Student: A loop methionine lies at the binding site of this target, an anti-sigma factor antagonist from Pseudonocardia sulfidoxydans. What surrounds it?

Tutor: A leucine and acidic loop residues sit nearby, along with helices bearing hydrophobic side chains and arginines. All structures and outcomes here are model predictions, so experiments might show something different.

Student: The target sequence is MPGASQEWQDRTSRPTVTAMHASSASEPAPASGADGPDQITVSVVRPEPGTVVVTVGGEVDMLTSPQLRSVLVEQIGDETVELVVVDMDAVTFLGTSGLAALIEVREAAHAAGVGLRLACTGRRVLRPLSIAGLLPMFDIHDTVKAALAPT

The starting design, a 93-residue minibinder with three helices, is DSDDEDDADEEERLEARKRKKEFFRRAAEEFGKSARAYRELIRRIEDPEDKRELRARFKAELVKVENYLNSQGVEDRGALRRFIREFFEFMNN

The two are predicted to dock like this:
């Protein structure tokens, strides 16, 4: 029943299937499981040598934070990267899984000697960081431009 | 003994179950990290209102996970679903 998209599903081989129509829900596609409110977008750009901007939007929760963490850890592990800026201005929900992912990413960045900065002004990110006591642990800027500026 | 076609269909189903099981095993590991982070964070918070808000956020996240598992037809007693249910019971007591 391989049908459909590239979601986290497990279609690697050529099964006989074509569950097109699975009806919607049958394909373990991002469409079905990540439909709607549980999807995130994650994009990576390198505006200048040694610097990466990772932009994330949507709801960061237990279903989506693994993708965010994986992308960030991959960038931090790249030997050419000296600074990672995470643009979270489009995040609409930051759950405890997202807080855990950010803590792990901070530890990885510290271990690798890579700078880590957050860009956000929204209460949807700042409030959970505040109530969890994490604001002082992150270098937070109002915009990506500010996060990229020398300080 | 069955037809070859029936055996091939069963192998495809077995492989799909193995892949789905591995997906949820990884998700359970991420849940464990999240639960540990929650316990560490809640312990450090002194303001009861902030504790309630963090707890509510974690519960909302668990509800999203449970709804997703239900929408995917996952077995009720998979490791991740069982762990989430036990944690919900812990948080409600």
């Amino acid at each position: 029943m391989p049908g459909a998209s590239q979601e986290w599903q497990d279609r690697t081989s050529r099964p006989t299937v074509t569950a097109m129509h699975a009806s919607s829900a049958s394909e373990p596609a991002p469409a079905s499981g990540a439909d709607g409110p549980d999807q995130i977008t994650v994009s990576v750009v390198r505006p200048e040598p040694g610097t990466v901007v990772v932009t994330v939007g949507g709801e960061v929760d237990m279903l989506t934070s693994p993708q965010l963490r994986s992308v960030l850890v991959e960038q931090i592990g790249d030997e050419t990267v000296e600074l990672v800026v995470v643009d979270m201005d489009a995040v609409t929900f930051l759950g405890t899984s997202g807080l855990a992912a950010l803590i792990e990413v901070r530890e990885a960045a510290h271990a690798a000697g890579v700078g880590l900065r957050l860009a956000c002004t929204g209460r949807r990110v700042l409030r959970p960081l505040s109530i969890a006591g994490l604001l002082p642990m992150f270098d937070i800027h109002d915009t990506v431009k500010a996060a990229l500026a020398p300080t | 003994d069955s037809d070859d076609e029936d055996d091939a269909d069963e192998e495809e189903r077995l492989e799909a179950r193995k892949r789905k099981k591995e997906f949820f095993r990884r998700a359970a590991e991420e849940f464990g990290k999240s639960a540990r982070a929650y316990r560490e964070l809640i312990r450090r918070i002194e303001d009861p209102e902030d504790k309630r808000e963090l707890r509510a956020r974690f519960k909302a996240e668990l509800v999203k996970v449970e709804n997703y598992l239900n929408s995917q037809g996952v077995e009720d007693r998979g490791a991740l679903r069982r762990f989430i249910r036990e944690f919900f019971e812990f948080m409600n007591n």

What does mutating the binder's Met91 to Val do?

Tutor: It is predicted to be harmless, with no real gain either. Neither side chain holds a lasting contact with the target from this spot in helix 3. The pose shifts, and the starting design remains the running best.

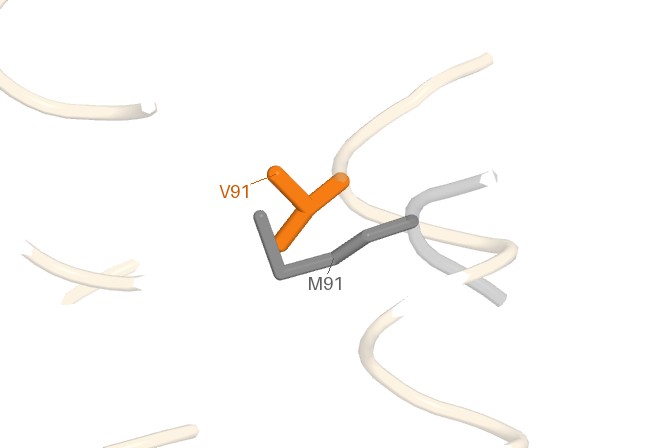
Met91 to Val, with no target residue close enough to draw; close-ups show the old side chain in gray, the new in orange and target residues in blue. Throughout, dashed lines are the polar contacts of just the one model drawn; only those that persist from model to model count as bonds in the text.

Student: What about Phe88 to Leu, in the same helix?

Tutor: The modelled interface improves, and this mutant becomes the running best. Neither residue steadily touches the target, so the effect is probably indirect. As the pose shifts, the binder's Phe23 settles against target Leu63, and its Glu30 meets target Met62 and hydrogen-bonds to Ser65. Binder Glu61 gives up its packing on that methionine.

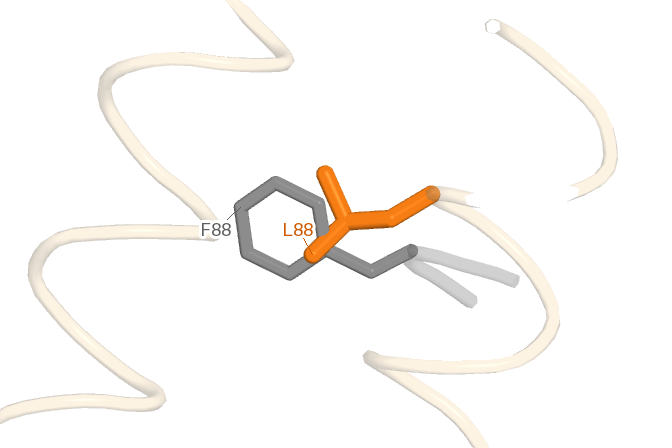
Phe88 to Leu, with no target residue within drawing range.

Student: With Leu88 carried forward, how does the binder's Leu62 to Phe fare?

Tutor: That is computed to be unfavorable. Both side chains only graze target Met62 from helix 2. The binder shifts, gaining some contacts but losing the hydrogen bond from its Glu30 to target Ser65, while its Ser34 bonds to the backbone of target Ser97 instead of the side chain. The ring may disturb the fit without adding useful packing.

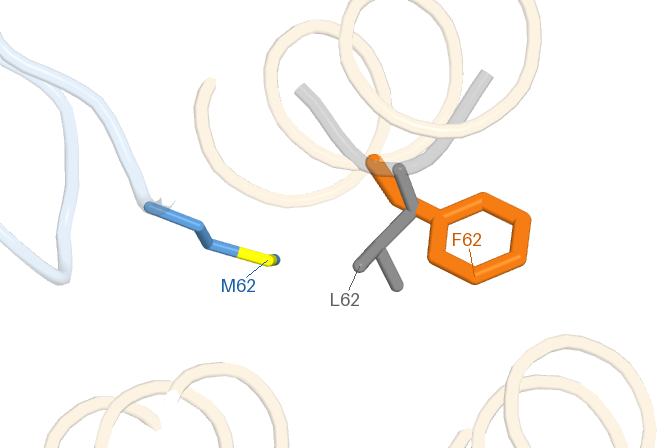
Leu62 to Phe in the binder, beside target Met62.

Student: And Phe90 to Gln, in helix 3?

Tutor: It is predicted to be helpful, so Gln90 joins Leu88 in the running best. The position has no persistent target contact before or after. The pose adjusts and binder Tyr68 comes to rest on target Gly36, though that alone may not explain the gain.

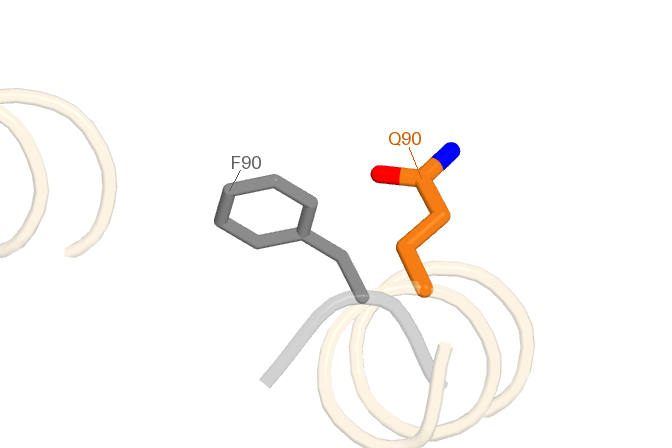
Phe90 to Gln, too far from the target for any of its residues to appear.

Student: What happens with Asp4 to Ser, at the start of helix 1?

Tutor: The modelled interface is about as good as before, and the running best stands. Neither residue engages the target. A shifted pose lets binder Arg26 hydrogen-bond to the backbone of target Pro66, without an evident benefit.

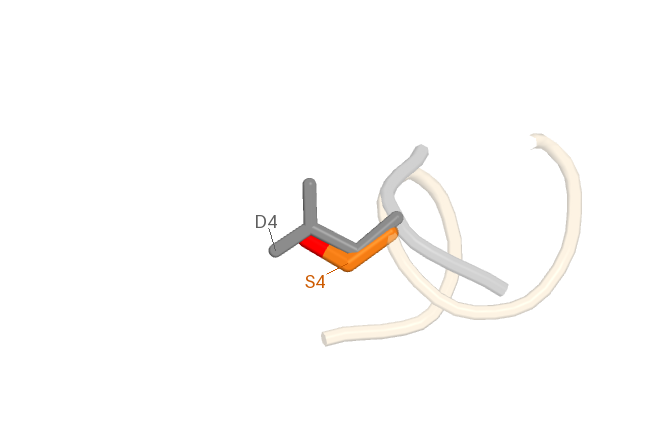
Asp4 to Ser, with no target residue nearby to show.

Student: Ala16 to Arg adds a positive charge to that helix. What follows?

Tutor: The mutation is computed to be neutral and is not kept. The pose moves, but arginine, like alanine, finds no steady partner on the target.

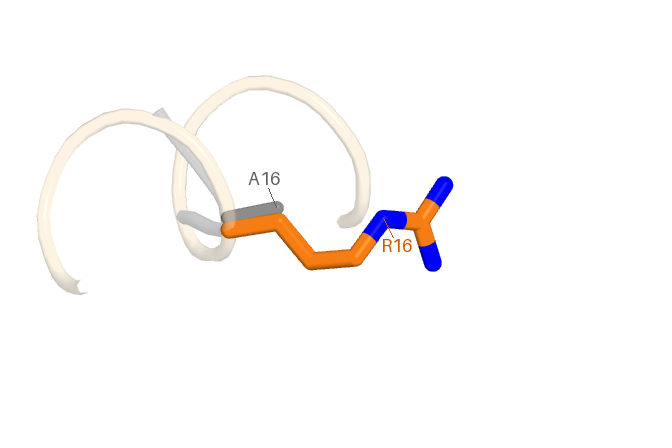
Ala16 to Arg, with the target outside drawing range.

Student: How about Asp6 to Val?

Tutor: This is predicted to be harmless, and the running best is unchanged. Despite a shift in pose, this early part of helix 1 has no stable target contact with either an acidic or a hydrophobic side chain.

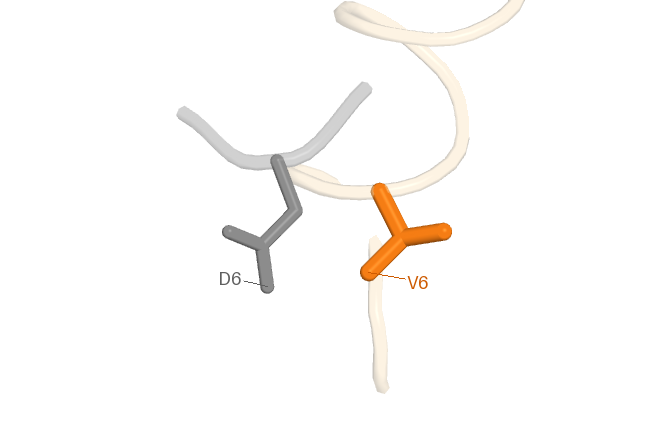
Asp6 to Val, with no target residue near enough to include.

Student: What does Leu80 to Phe do in helix 3?

Tutor: The modelled interface deteriorates. In the running best, binder Leu80 and Ile84 both lie against target Met62. Phenylalanine keeps its own contact, but the pose shifts, and binder Leu62 meets the methionine while Ile84 leaves it. The hydrogen bond between binder Ser34 and target Ser97 also goes. The ring may be too bulky for this shared space.

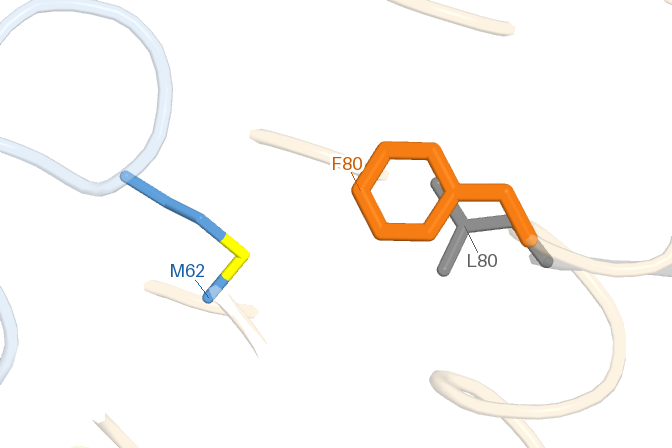
Leu80 to Phe, next to target Met62.

Student: Lys64 to Arg keeps the charge in helix 2. How does it turn out?

Tutor: It is computed to be unfavorable. The binder's lysine forms salt bridges with target Asp38, Glu59 and Asp61. Arginine misses Asp61, and in the shifted pose binder Leu80 comes away from target Met62. Lysine's compact charged tip seems to fit this acidic cluster better than arginine's broad, flat group.

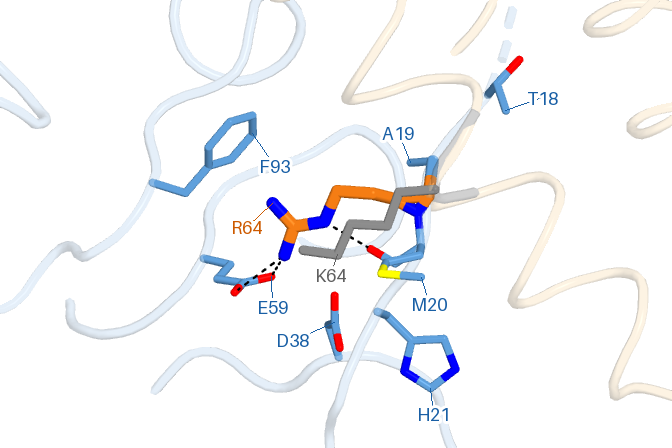
Lys64 to Arg, with target residues including Asp38, Glu59 and Phe93.

Student: And Leu80 to Asn?

Tutor: The prediction is that it is harmful. Asparagine loses leucine's contact with target Met62, and binder Ile84 loses it too. Elsewhere in the shifted pose, the salt bridge from binder Lys33 to target Glu104 breaks. Taken with the phenylalanine mutant, this suggests that position 80 needs a hydrophobic side chain of moderate size.

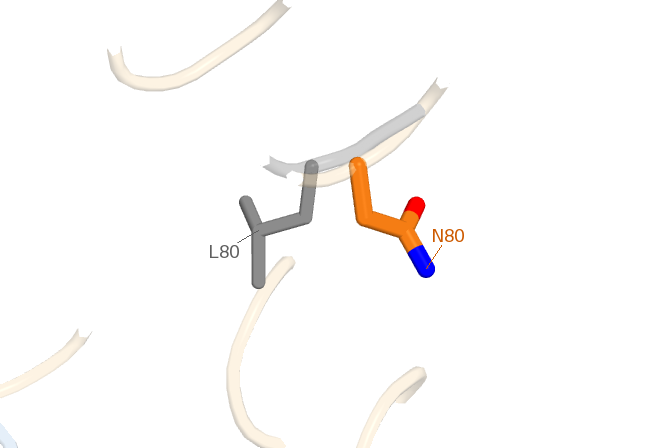
Leu80 to Asn, with no target residue close enough to appear.

Student: What comes of Tyr38 to Lys, in helix 1?

Tutor: The modelled interface deteriorates sharply, and the mutant cannot be placed on the target with any confidence. The binder's tyrosine only brushes target Thr96, so direct contact does not explain a loss this large. The ring may support the binder's own helix packing, which a flexible, charged lysine could upset.

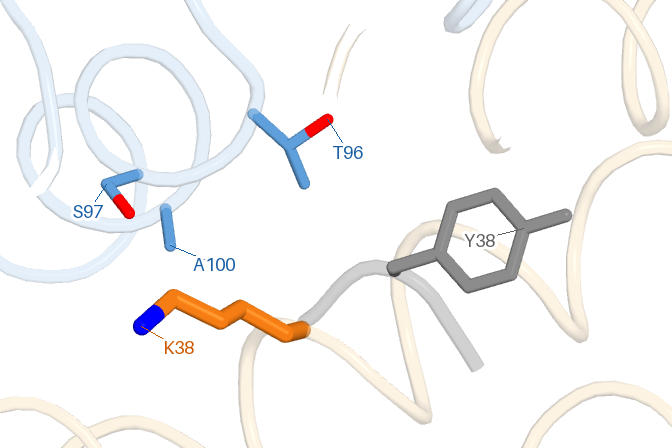
Tyr38 to Lys, near target Thr96, Ser97 and Ala100.

Student: Asp50 to Glu lengthens an acidic side chain in helix 2. What is the result?

Tutor: That mutation is computed to be unfavorable. The binder's aspartate pairs with target Arg127 and leans on Ile131. Glutamate keeps the packing but loses the salt bridge, and binder Ile45 slips off target Ala132. The extra carbon probably puts the charge in the wrong place.

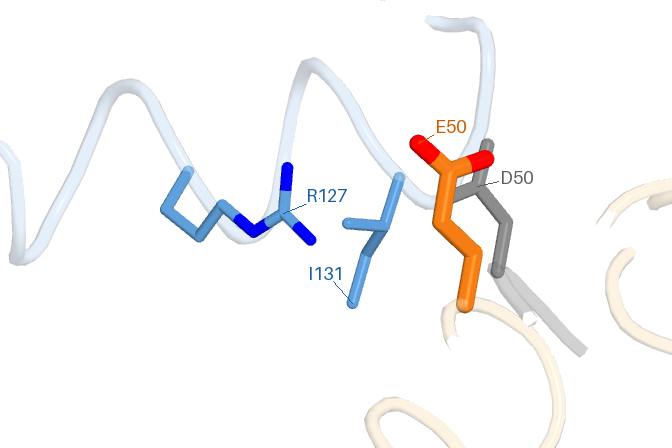
Asp50 to Glu, with target Arg127 and Ile131.

Student: What if the binder's Glu61 changes to Lys?

Tutor: It is predicted to be harmful. From helix 2, the glutamate hydrogen-bonds to target Ser97 and to the backbone of Met62 and Thr96. Lysine trades these for salt bridges with target Asp38, Glu59 and Asp61, and the shifted binder loses its packing on Ala100 and Ala132. A carboxylate can accept hydrogen bonds from backbone amides, which lysine cannot, and the new charge pairs apparently fail to compensate.

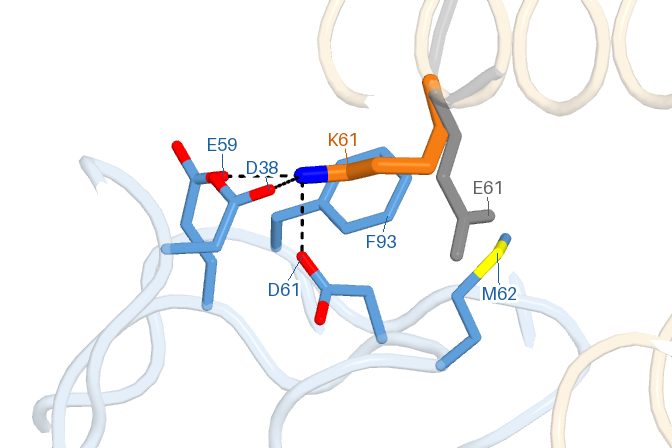
Glu61 to Lys in the binder, among target Asp38, Glu59, Asp61, Met62 and Phe93.

Student: How does Tyr38 to His compare with the running best?

Tutor: The modelled interface deteriorates, though less than with lysine. Histidine skims target Thr96 just as tyrosine does, but the pose shifts, and binder Asp50 loses its salt bridge to target Arg127 while Glu53 stops packing against it. A smaller ring may supply only part of the support that tyrosine seems to give.

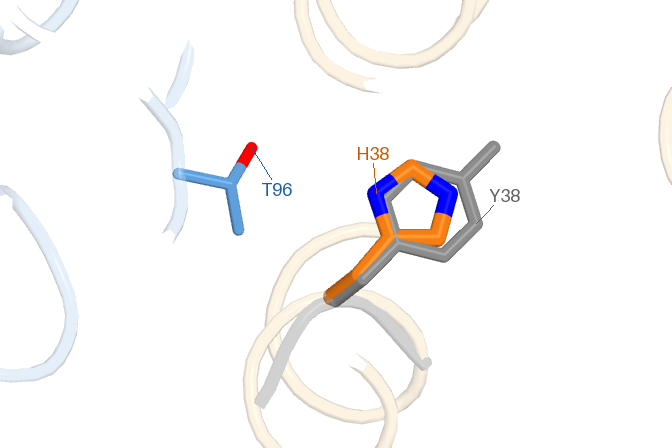
Tyr38 to His, beside target Thr96.

Student: And Phe58 to Asn, in helix 2?

Tutor: It is computed to be strongly unfavorable. The binder's phenylalanine rests on target Thr96, and asparagine keeps that contact and even adds a hydrogen bond. However, binder Glu30 loses target Met62, Ser34 its bond to target Ser97, and Lys64 its salt bridge to target Asp38. The large hydrophobic ring probably braces the interface in a way a small polar group cannot.

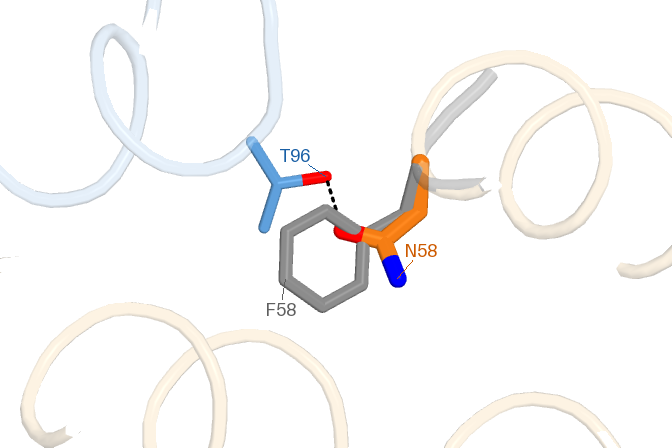
Phe58 to Asn, against target Thr96.

Student: Val65 to Ile adds a single carbon to that helix. What does it do?

Tutor: This one is predicted to be harmful. Either binder residue touches target Met62 and Leu63, but with isoleucine the pose shifts, and binder Leu80 and Ile84 both part from the methionine. The space there appears too tight for added bulk.

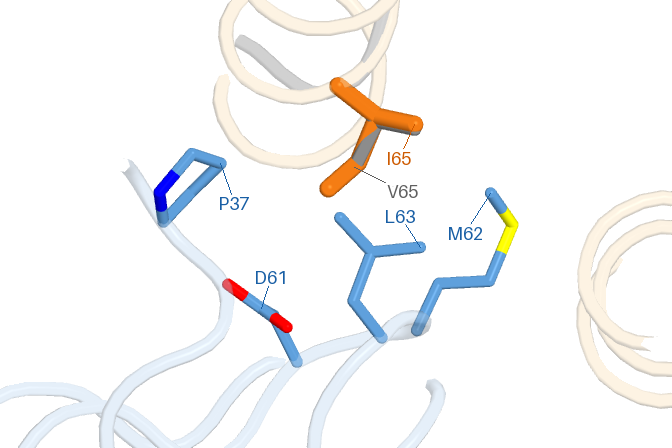
Val65 to Ile, with target Pro37, Asp61, Met62 and Leu63.

Student: What about Ile84 to Trp, in helix 3?

Tutor: The modelled interface deteriorates, and the binder adopts a different pose. Isoleucine nestles against target Met62, whereas tryptophan has no lasting target contact. The indole ring is probably too large to take its place.

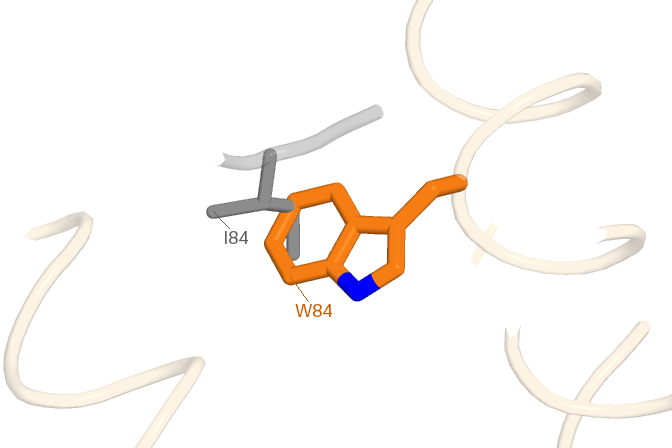
Ile84 to Trp, with no target residue in drawing range.

Student: How does Phe58 to Met fare?

Tutor: It is computed to be unfavorable, though milder than asparagine. Methionine still lies on target Thr96, but binder Ser34 loses its bond to target Ser97, and binder Leu80 and Ile84 leave target Met62. Hydrophobicity seems to fill only part of the role, with the ring's size and rigidity supplying the rest.

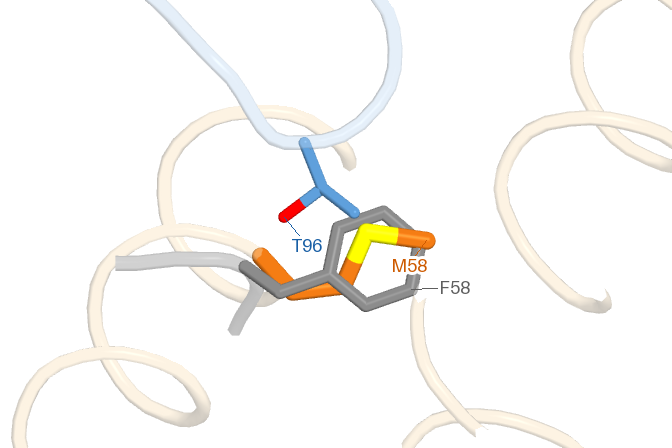
Phe58 to Met, beside target Thr96.

Student: Which design is best overall?

Tutor: The one carrying Phe88 to Leu and Phe90 to Gln. Its modelled interface is confident and far better than the starting one, although neither position steadily contacts the target. Its sequence is DSDDEDDADEEERLEARKRKKEFFRRAAEEFGKSARAYRELIRRIEDPEDKRELRARFKAELVKVENYLNSQGVEDRGALRRFIREFLEQMNN

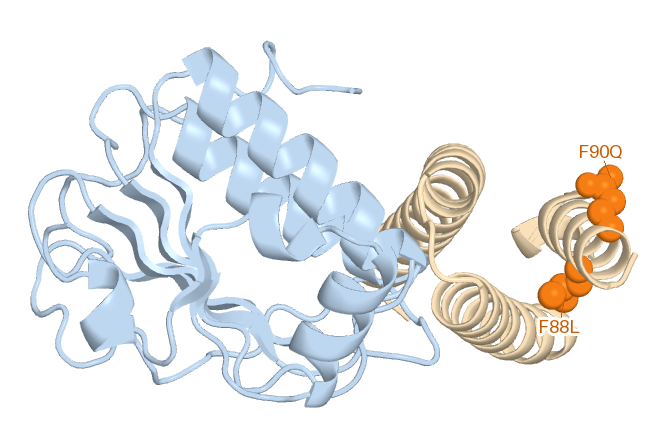
The final complex, with the target in pale blue, the binder in pale orange and the side chains that differ from the start as orange spheres.

Student: What does this target want from a binder?

Tutor: The predictions favor a snug hydrophobic surround for target Met62 and Leu63. The binder's Val65, Leu80 and Ile84 supply moderately sized aliphatic side chains, joined by Phe23, Phe31 and Tyr68. Near target Thr96, they favor the aromatic rings of binder Phe58 and Tyr38.

Among polar binder residues, they favor Glu61 for hydrogen bonds to the target's backbone and Ser97, Lys64 for its acidic cluster, and the short Asp50 for its Arg127. In helix 3, leucine at 88 and glutamine at 90 are preferred to phenylalanine, probably through indirect effects on the pose.

The predictions argue against extra bulk around the target's methionine, a polar residue at binder position 80, giving up tyrosine at 38 or phenylalanine at 58, and reversing the charge at 61. Even swaps that preserve charge are disfavored at 50 and 64, where reach and shape appear to matter too.